Substitutions in a nanobody against an HMA domain-containing protein

The target was an HMA domain-containing protein from Actinomycetes.

Target sequence: MGQIVTVQVEGMDCAACGRRLQKVLGRLDGVGAVEADHATGAVRVRFDAGRVDAEALAQLAAEWVEQAGFTVTGTDIGGKEVRS

Starting nanobody, numbered sequentially along the chain: QVQLVESGGGLVQPGGSLRLSCAASGSISSNYFMGWYRQAPGKQRELVAHIVDDDLNLYADSVKGRFTISRDNAKNTVYLQMNSLKPEDTAVYYCNERPWVEDGGVLWVWEGESSWGQGTQVTVSS

Backbone model:
Amino acid sequence: MGQIVTVQVEGMDCAACGRRLQKVLGRLDGVGAVEADHATGAVRVRFDAGRVDAEALAQLAAEWVEQAGFTVTGTDIGGKEVRS
Amino acid sequence: QVQLVESGGGLVQPGGSLRLSCAASGSISSNYFMGWYRQAPGKQRELVAHIVDDDLNLYADSVKGRFTISRDNAKNTVYLQMNSLKPEDTAVYYCNERPWVEDGGVLWVWEGESSWGQGTQVTVSS
């Protein structure tokens, strides 16, 4: 089942920054989709909760965002997709 | 069709170095991304290093400053240079191509059942 981690990011000021973060987080194991909204600073990571732990993924996502040169101001684990 | 083969693992003492290779057989697309991953017994597989765009390489905190990822396009090969190895680096190391497509502002990542090979064992032990 799919689950979503939202990473709130400062410094993502343009579409190109958002695309960079999508590529950064898309490499994490278990991730199936990444959406970055530079207008709100939200990066939404869809992942397979059966393969990776949601809290561990939230921590890893924050770490990799900061390695890429952006500041994480929060993470949220929410939204379950009941479809396969 | 691209096949990825990891090599270069072995047994090394703490503080030692190893260079891993990931050779591709076949064409590598222009949107190809390579990452090095590792999995220690009883632990989840983790991303260790990856090439982000042509001008940015990123690393997990646990290996930053010790590991270097690089690419030789003439040989269709990606390398992981591992220096100052520690016992906690002991794991099976995998390279993996994670193809992606952008649709509607979302980056969708494609991962098939056989996207992971056998890997190459790195053992750091005194």

All structures and changes in binding came from a prediction model, with nothing measured in the lab.

The first design was D53Y+R98Q+L107K+V109I. The nanobody's Asp53, in CDR2, had formed salt bridges with target Arg20 and Lys23. In CDR3, Arg98 had hydrogen-bonded to the backbone of target Gly26 and Val31, while Leu107 and Val109 paired backbone to backbone with target Val34 and Gly32. The design scored far below the parent sequence and was dropped. No reliable pose emerged, but losing an acid and adding a lysine near a positively charged helix may have contributed.

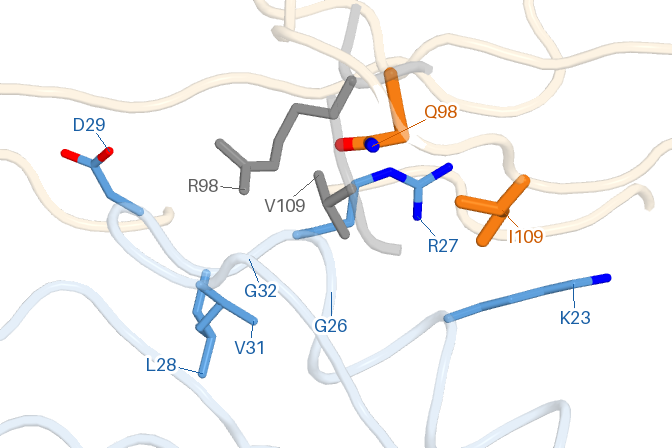
R98Q and V109I overlaid on the parent's pose near target Gly26, Val31 and Gly32, with old side chains gray, new ones orange and target residues blue. In every panel, a dashed line is a polar contact in that particular model; the description keeps to bonds found in a majority of the models.

V52K replaced a CDR2 valine that rested against target Val24. Predicted affinity was about the same, and the valine stayed. Lys52 reached target Val24 and Arg27 but brought its charge close to Arg20, which lost its salt bridge to binder Asp53. New hydrogen bonds elsewhere to the target backbone may have offset that cost.

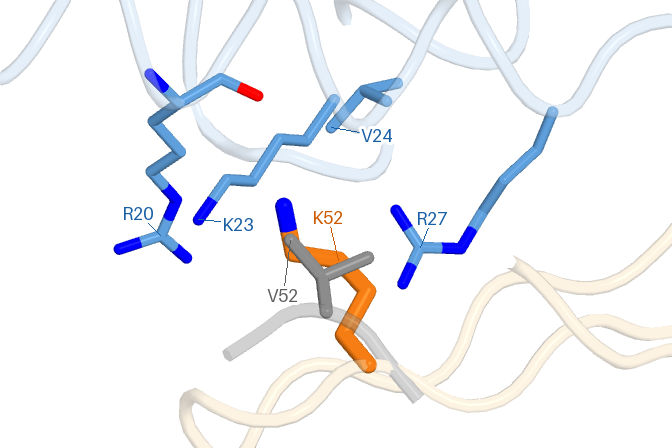
V52K beside target Arg20, Val24 and Arg27.

H50F changed a CDR2 histidine nestled among target Val24, Arg27 and Trp64. It scored level with the parent sequence and was not kept. Phenylalanine touched the same residues, suggesting that one flat ring could stand in for another here.

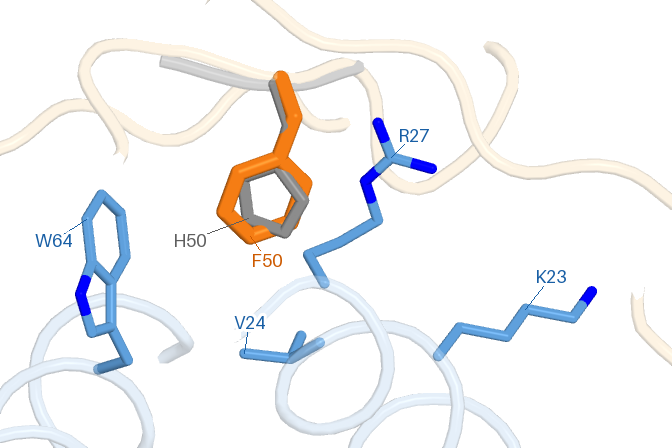
H50F among target Val24, Arg27 and Trp64.

L107F altered the CDR3 leucine whose side chain lay against target Gln22 and Lys23. Predicted affinity was essentially unchanged, so leucine remained. The ring preserved those contacts and the backbone hydrogen bond to target Val34, and this parent apparently accommodated the extra bulk.

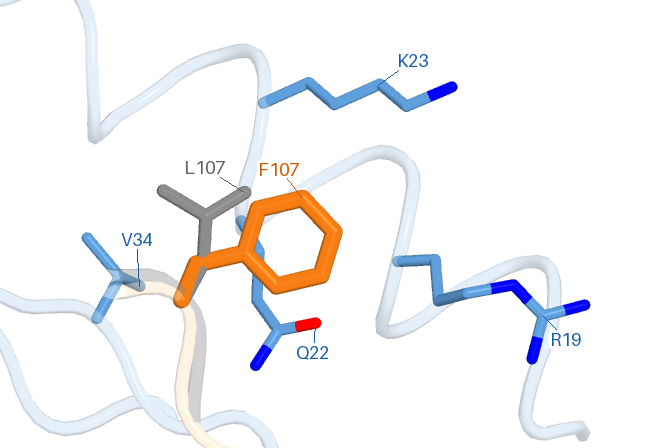
L107F with target Gln22, Lys23 and Val34.

Next came F33L+H50R+L107F+W108L. The binder's Phe33, in CDR1, and His50 had both touched target Arg27, while Leu107 met target Gln22 and Lys23, and Trp108 covered target Ala33. Predicted affinity was far lower, and the design was discarded. The model could not place it with confidence. An arginine beside target Arg27 could have caused repulsion, though that substitution was not tested alone.

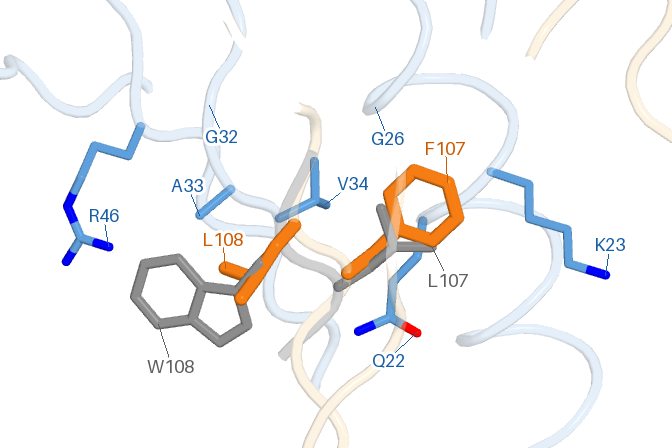
L107F and W108L near target Gln22, Lys23, Ala33 and Val34.

R98E+E102D+G105Q+W108D made CDR3 more acidic. Binder Arg98 had bonded to the target backbone, Glu102 had grazed target Arg19, the Gly105 backbone had bonded to target Gln22, and Trp108 had lain over target Ala33. This design scored below the parent sequence, which stayed in place. Glu98 formed a salt bridge with target Arg27, Asp102 remained peripheral and Gln105 kept the backbone bond, but Asp108 hardly reached the target. The new charge pair probably did not repay the lost packing and hydrogen bonds.

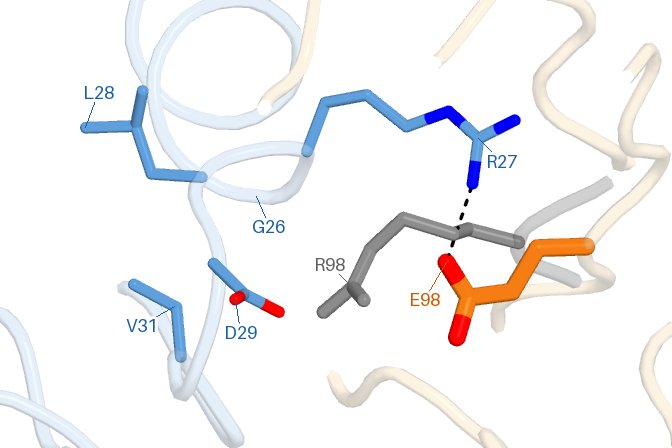
R98E beside target Gly26, Arg27 and Val31.

F33I+L58D+Y59S+W100H involved all three binding loops. The nanobody's Phe33 and Trp100 had leaned on target Arg27 and Lys23, respectively. Its Leu58 had sat among target Val24, Trp64, Gln67 and Ala68, with Tyr59 at the edge. The design scored far below the parent sequence and was set aside. Without a dependable pose the cause was uncertain, although putting a charged aspartate into that largely hydrophobic patch was a plausible one.

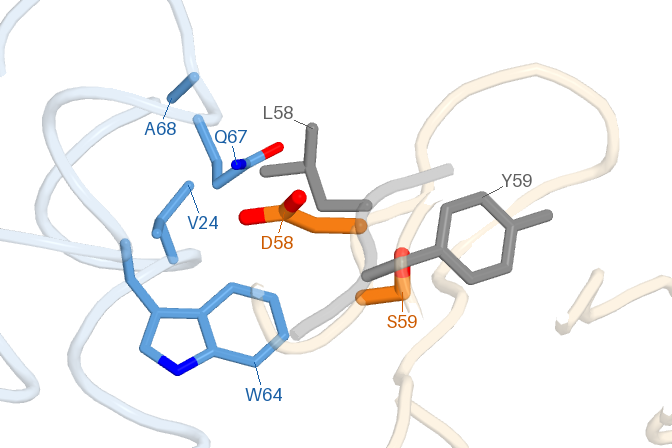
L58D and Y59S overlaid on the parent's pose, with target Val24, Trp64, Gln67 and Ala68.

In F33L+D55P+Y59W+L107F, proline replaced a CDR2 aspartate that had formed a salt bridge with target Arg20. Binder Phe33 had contacted target Arg27, Tyr59 had skimmed target Trp64 and Gln67, and Leu107 had met target Gln22 and Lys23. Predicted affinity was much lower, and nothing was carried forward. The pose was too uncertain to interpret. Proline removes the charge and restricts the backbone, which might have hurt, but the other substitutions could share the blame.

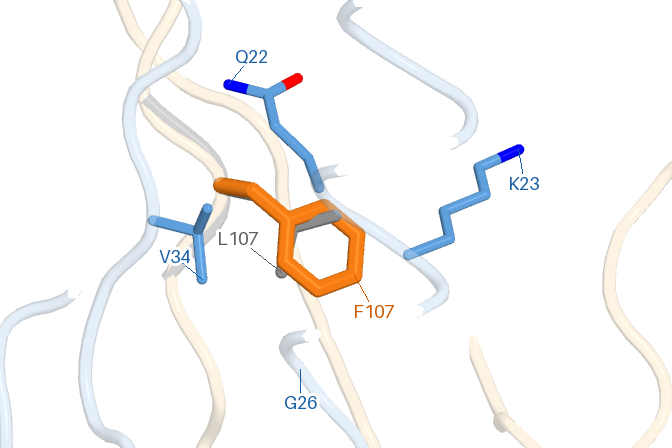
L107F near target Gln22, Lys23, Gly26 and Val34.

D53I removed the CDR2 acid that paired with target Arg20 and Lys23. The design scored about the same as the parent sequence and was not adopted. Ile53 lay against target Lys23, so hydrophobic contact may have replaced what the salt bridges offered. Such bridges often contribute little when water competes for them.

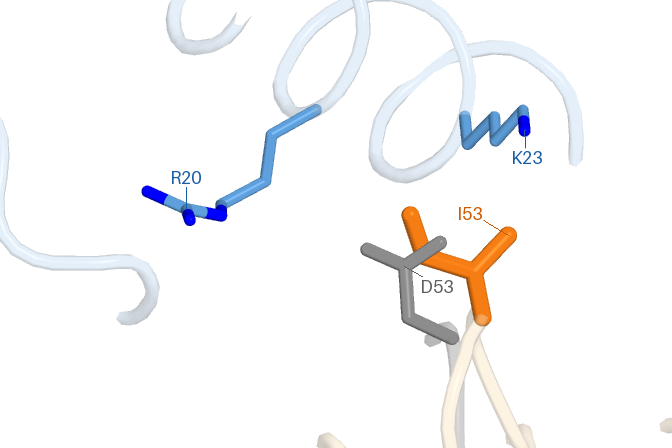
D53I beside target Arg20 and Lys23.

R98K exchanged the CDR3 arginine that touched target Arg27 and bonded to the backbone of target Gly26 and Val31. Predicted affinity was higher, and this design became the parent sequence. Lys98 still lay along target Arg27 but bonded to the backbone of target Leu28 instead. Its smaller charged tip may have fitted more easily at the end of the helix, where backbone carbonyls tend to welcome a positive group.

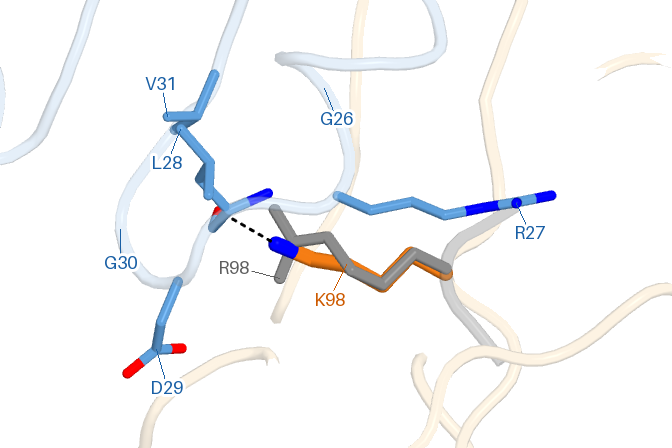
R98K with target Gly26, Arg27, Leu28 and Val31.

On this new parent, L107F again replaced the leucine beside target Gln22 and Lys23. It scored below the parent sequence and was dropped. Phe107 retained the old contacts and added packing against target Val34, while binder Gly105 gained a backbone hydrogen bond to target Gln22. The contacts did not explain the decline.

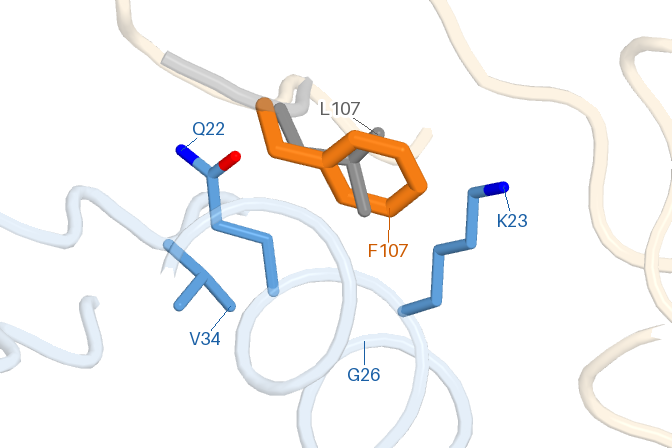
L107F alongside target Gln22, Lys23 and Val34.

K98W put a large aromatic group in place of the lysine that touched target Arg27 and bonded to target Leu28. Predicted affinity was lower, so lysine stayed. Trp98 kept the Arg27 contact without the hydrogen bond. A slim, flexible, positive side chain seemed to suit this spot better than a rigid ring.

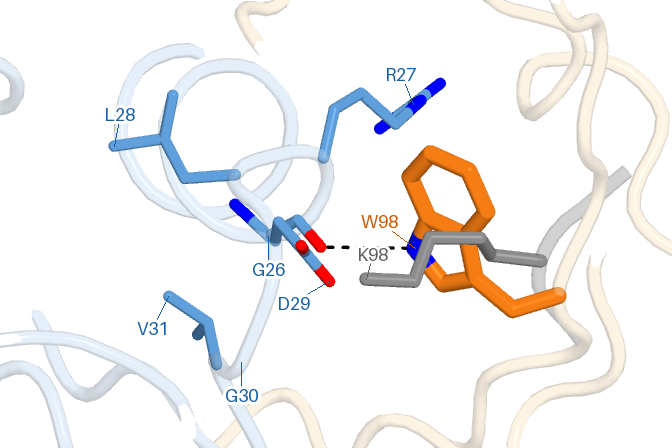
K98W near target Arg27 and Leu28.

H50E replaced the CDR2 histidine, which in this parent hydrogen-bonded to target Arg27 and also touched Val24 and Trp64. The design scored on a par with the parent sequence and was not retained. Glu50 kept the packing and formed a salt bridge with target Arg27, while binder Lys98 lost its bond to target Leu28. The cost of stripping water from a carboxylate may have cancelled the benefit of pairing it.

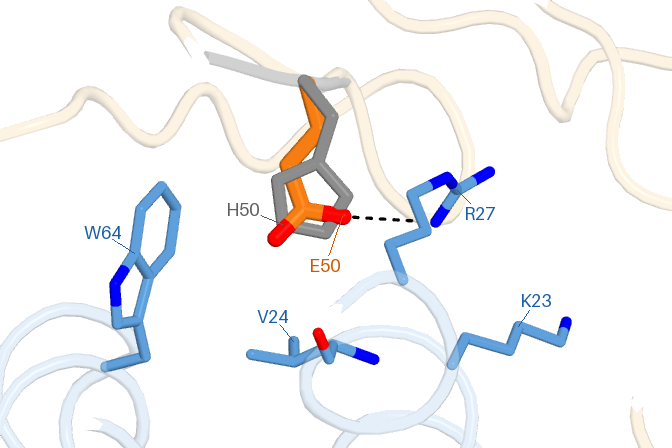
H50E among target Val24, Arg27 and Trp64.

Y59M changed a CDR2 residue that bonded to target Gln67 through its backbone. Predicted affinity hardly moved, and tyrosine was kept. Met59 made the same bond, which probably explained the tolerance. Binder Lys98 again lost its bond to target Leu28 with no net penalty, suggesting that this bond alone did not account for lysine's advantage.

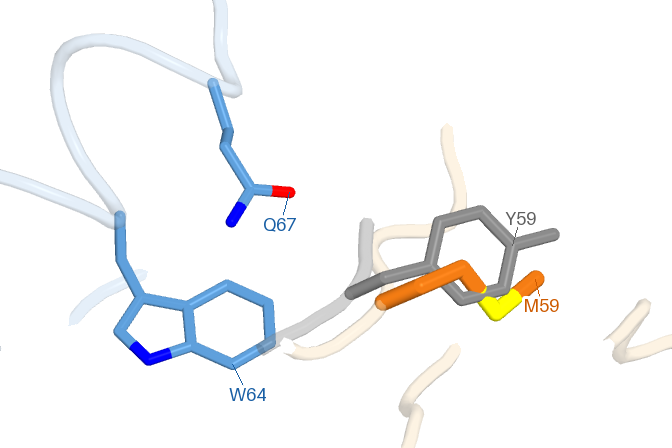
Y59M beside target Trp64 and Gln67.

K98D+W100Y+G105H+E111Q reworked CDR3. Binder Lys98 had contacted target Arg27 and Leu28, whereas Trp100 and Gly105 had little steady contact in this parent. Binder Glu111 had formed a salt bridge with target Arg51 while sitting near the like charge of Asp29. The design scored below the parent sequence and was discarded. Asp98 paired with target Arg27, Tyr100 brushed target Lys23, the His105 backbone bonded to target Gln22 and Ala36, and Gln111 bonded to the target backbone around Gly30. Losing the lysine or the Arg51 bridge may have outweighed these additions, but the effects could not be separated.

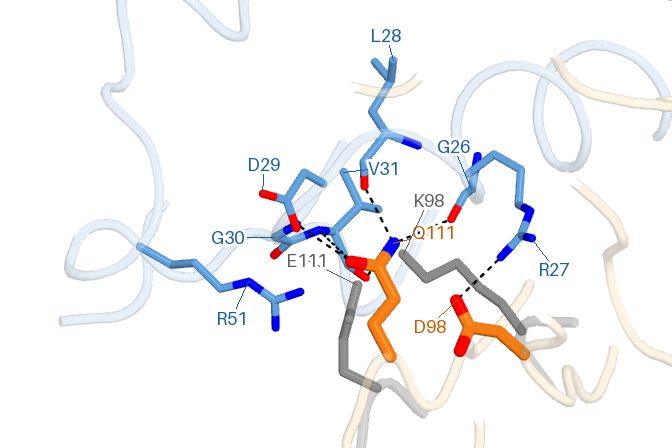
E111Q and K98D with target Arg27, Asp29, Gly30 and Arg51.

L107Y placed tyrosine where leucine had rested on target Gln22 and Lys23. Predicted affinity was lower, and the parent sequence stood. Tyr107 held those contacts and the backbone pairing with target Val34, leaving no obvious cause. Together with the phenylalanine result, this suggested that a ring fitted less well than leucine in this parent.

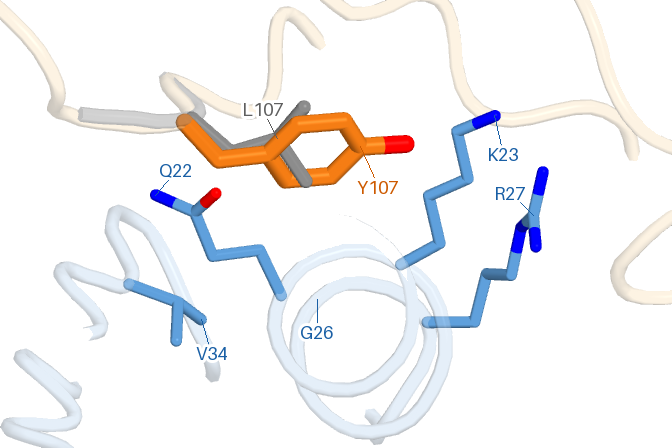
L107Y beside target Gln22, Lys23 and Val34.

F33T+L58I+W100F+V106I spanned all three loops. Binder Phe33 had lain against target Arg27 and bonded to it through the backbone, and Leu58 had occupied the patch of target Val24, Trp64, Gln67 and Ala68. Binder Trp100 had lacked a steady partner, while Val106 touched target Glu35. The design scored far above the parent sequence and took its place.

Thr33 kept the backbone bond and added a side-chain hydrogen bond to target Arg27, and the binder's framework Tyr37 switched from that arginine's backbone to its side chain. Phe100 settled against target Lys23, while Ile58 and Ile106 kept their predecessors' contacts. Binder His50 also gained a bond to the backbone of target Val24, which binder Leu56 now touched. A more polar setting for Arg27 and a closer fit along the helix were plausible reasons, though no single substitution could be credited.

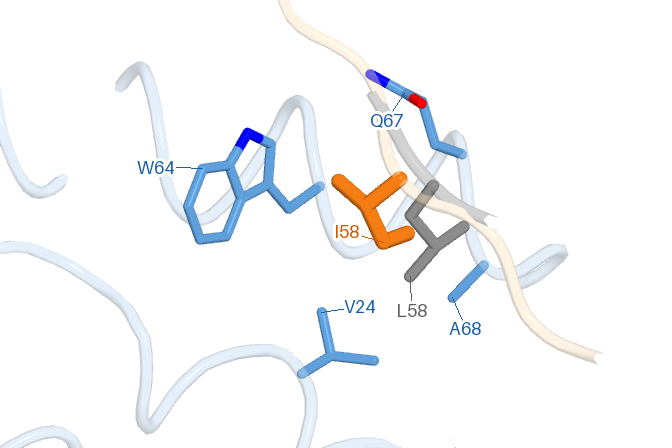
L58I among target Val24, Trp64, Gln67 and Ala68.

L107F was then made in this parent, where leucine still met target Gln22 and Lys23 and paired with the Val34 backbone. Predicted affinity was far lower, and leucine was retained. Phe107 kept these contacts and reached target Arg19, but the newly gained His50 bond and Leu56 contact from the binder to target Val24 disappeared. The ring may have nudged the nanobody out of its closer fit, which would explain why the starting design had tolerated it better.

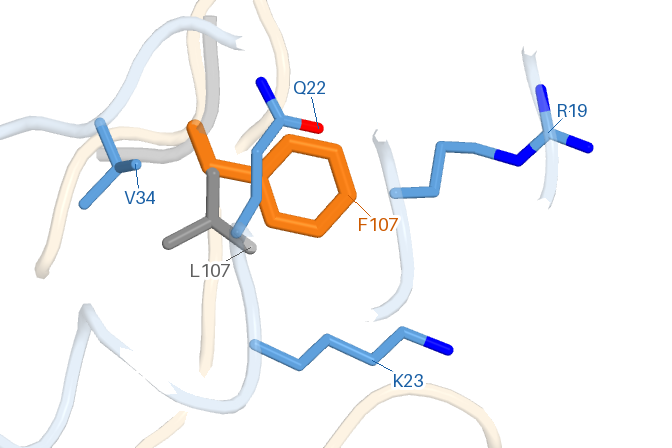
L107F with target Arg19, Gln22, Lys23 and Val34.

The best design overall was F33T+L58I+R98K+W100F+V106I, which scored far above the starting nanobody and had a confidently predicted interface.

Its sequence: QVQLVESGGGLVQPGGSLRLSCAASGSISSNYTMGWYRQAPGKQRELVAHIVDDDLNIYADSVKGRFTISRDNAKNTVYLQMNSLKPEDTAVYYCNEKPFVEDGGILWVWEGESSWGQGTQVTVSS

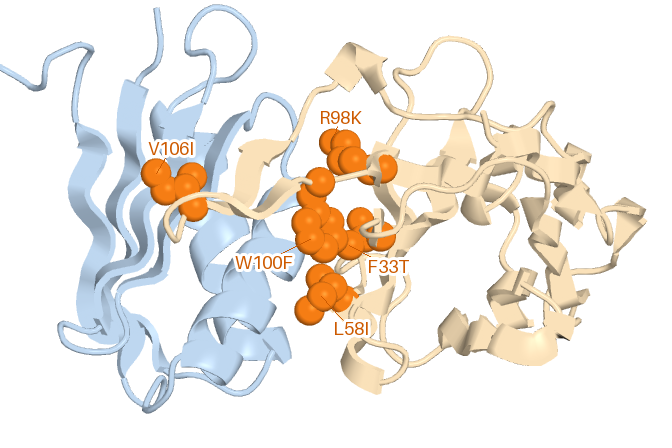
The whole final complex, with the target pale blue, the binder pale orange and side chains that differ from the start as orange spheres.

The predictions favored a binder that surrounded target Arg27 with hydrogen bonds and packing. In the best design, binder Thr33, Tyr37 and Asn96 supplied the bonds, with His50 and Lys98 alongside. Lysine was the preferred residue at position 98, and the only gain traced to a single substitution. Aliphatic Leu56 and Ile58 covered the target's hydrophobic patch around Val24, Trp64 and Ala68, and Phe100 lay against target Lys23. Binder Asp53 and Asp55 complemented the basic helix, although the first was replaceable. In CDR3, Leu107 and Val109 paired through their backbones with the target strand at Val34 and Gly32.

The predictions disfavored aromatic rings at binder position 107, increasingly so as the design improved, and tryptophan at 98. Combinations that put an acid at 58, 98 or 108, or a positive charge at 50 or 107, also scored below their parents, though individual blame remained uncertain. No design that added a salt bridge to target Arg27 had higher predicted affinity. What the model favored was neutral hydrogen-bonding partners for that arginine, a lysine beside it, aliphatic cover for the hydrophobic patch and leucine at position 107.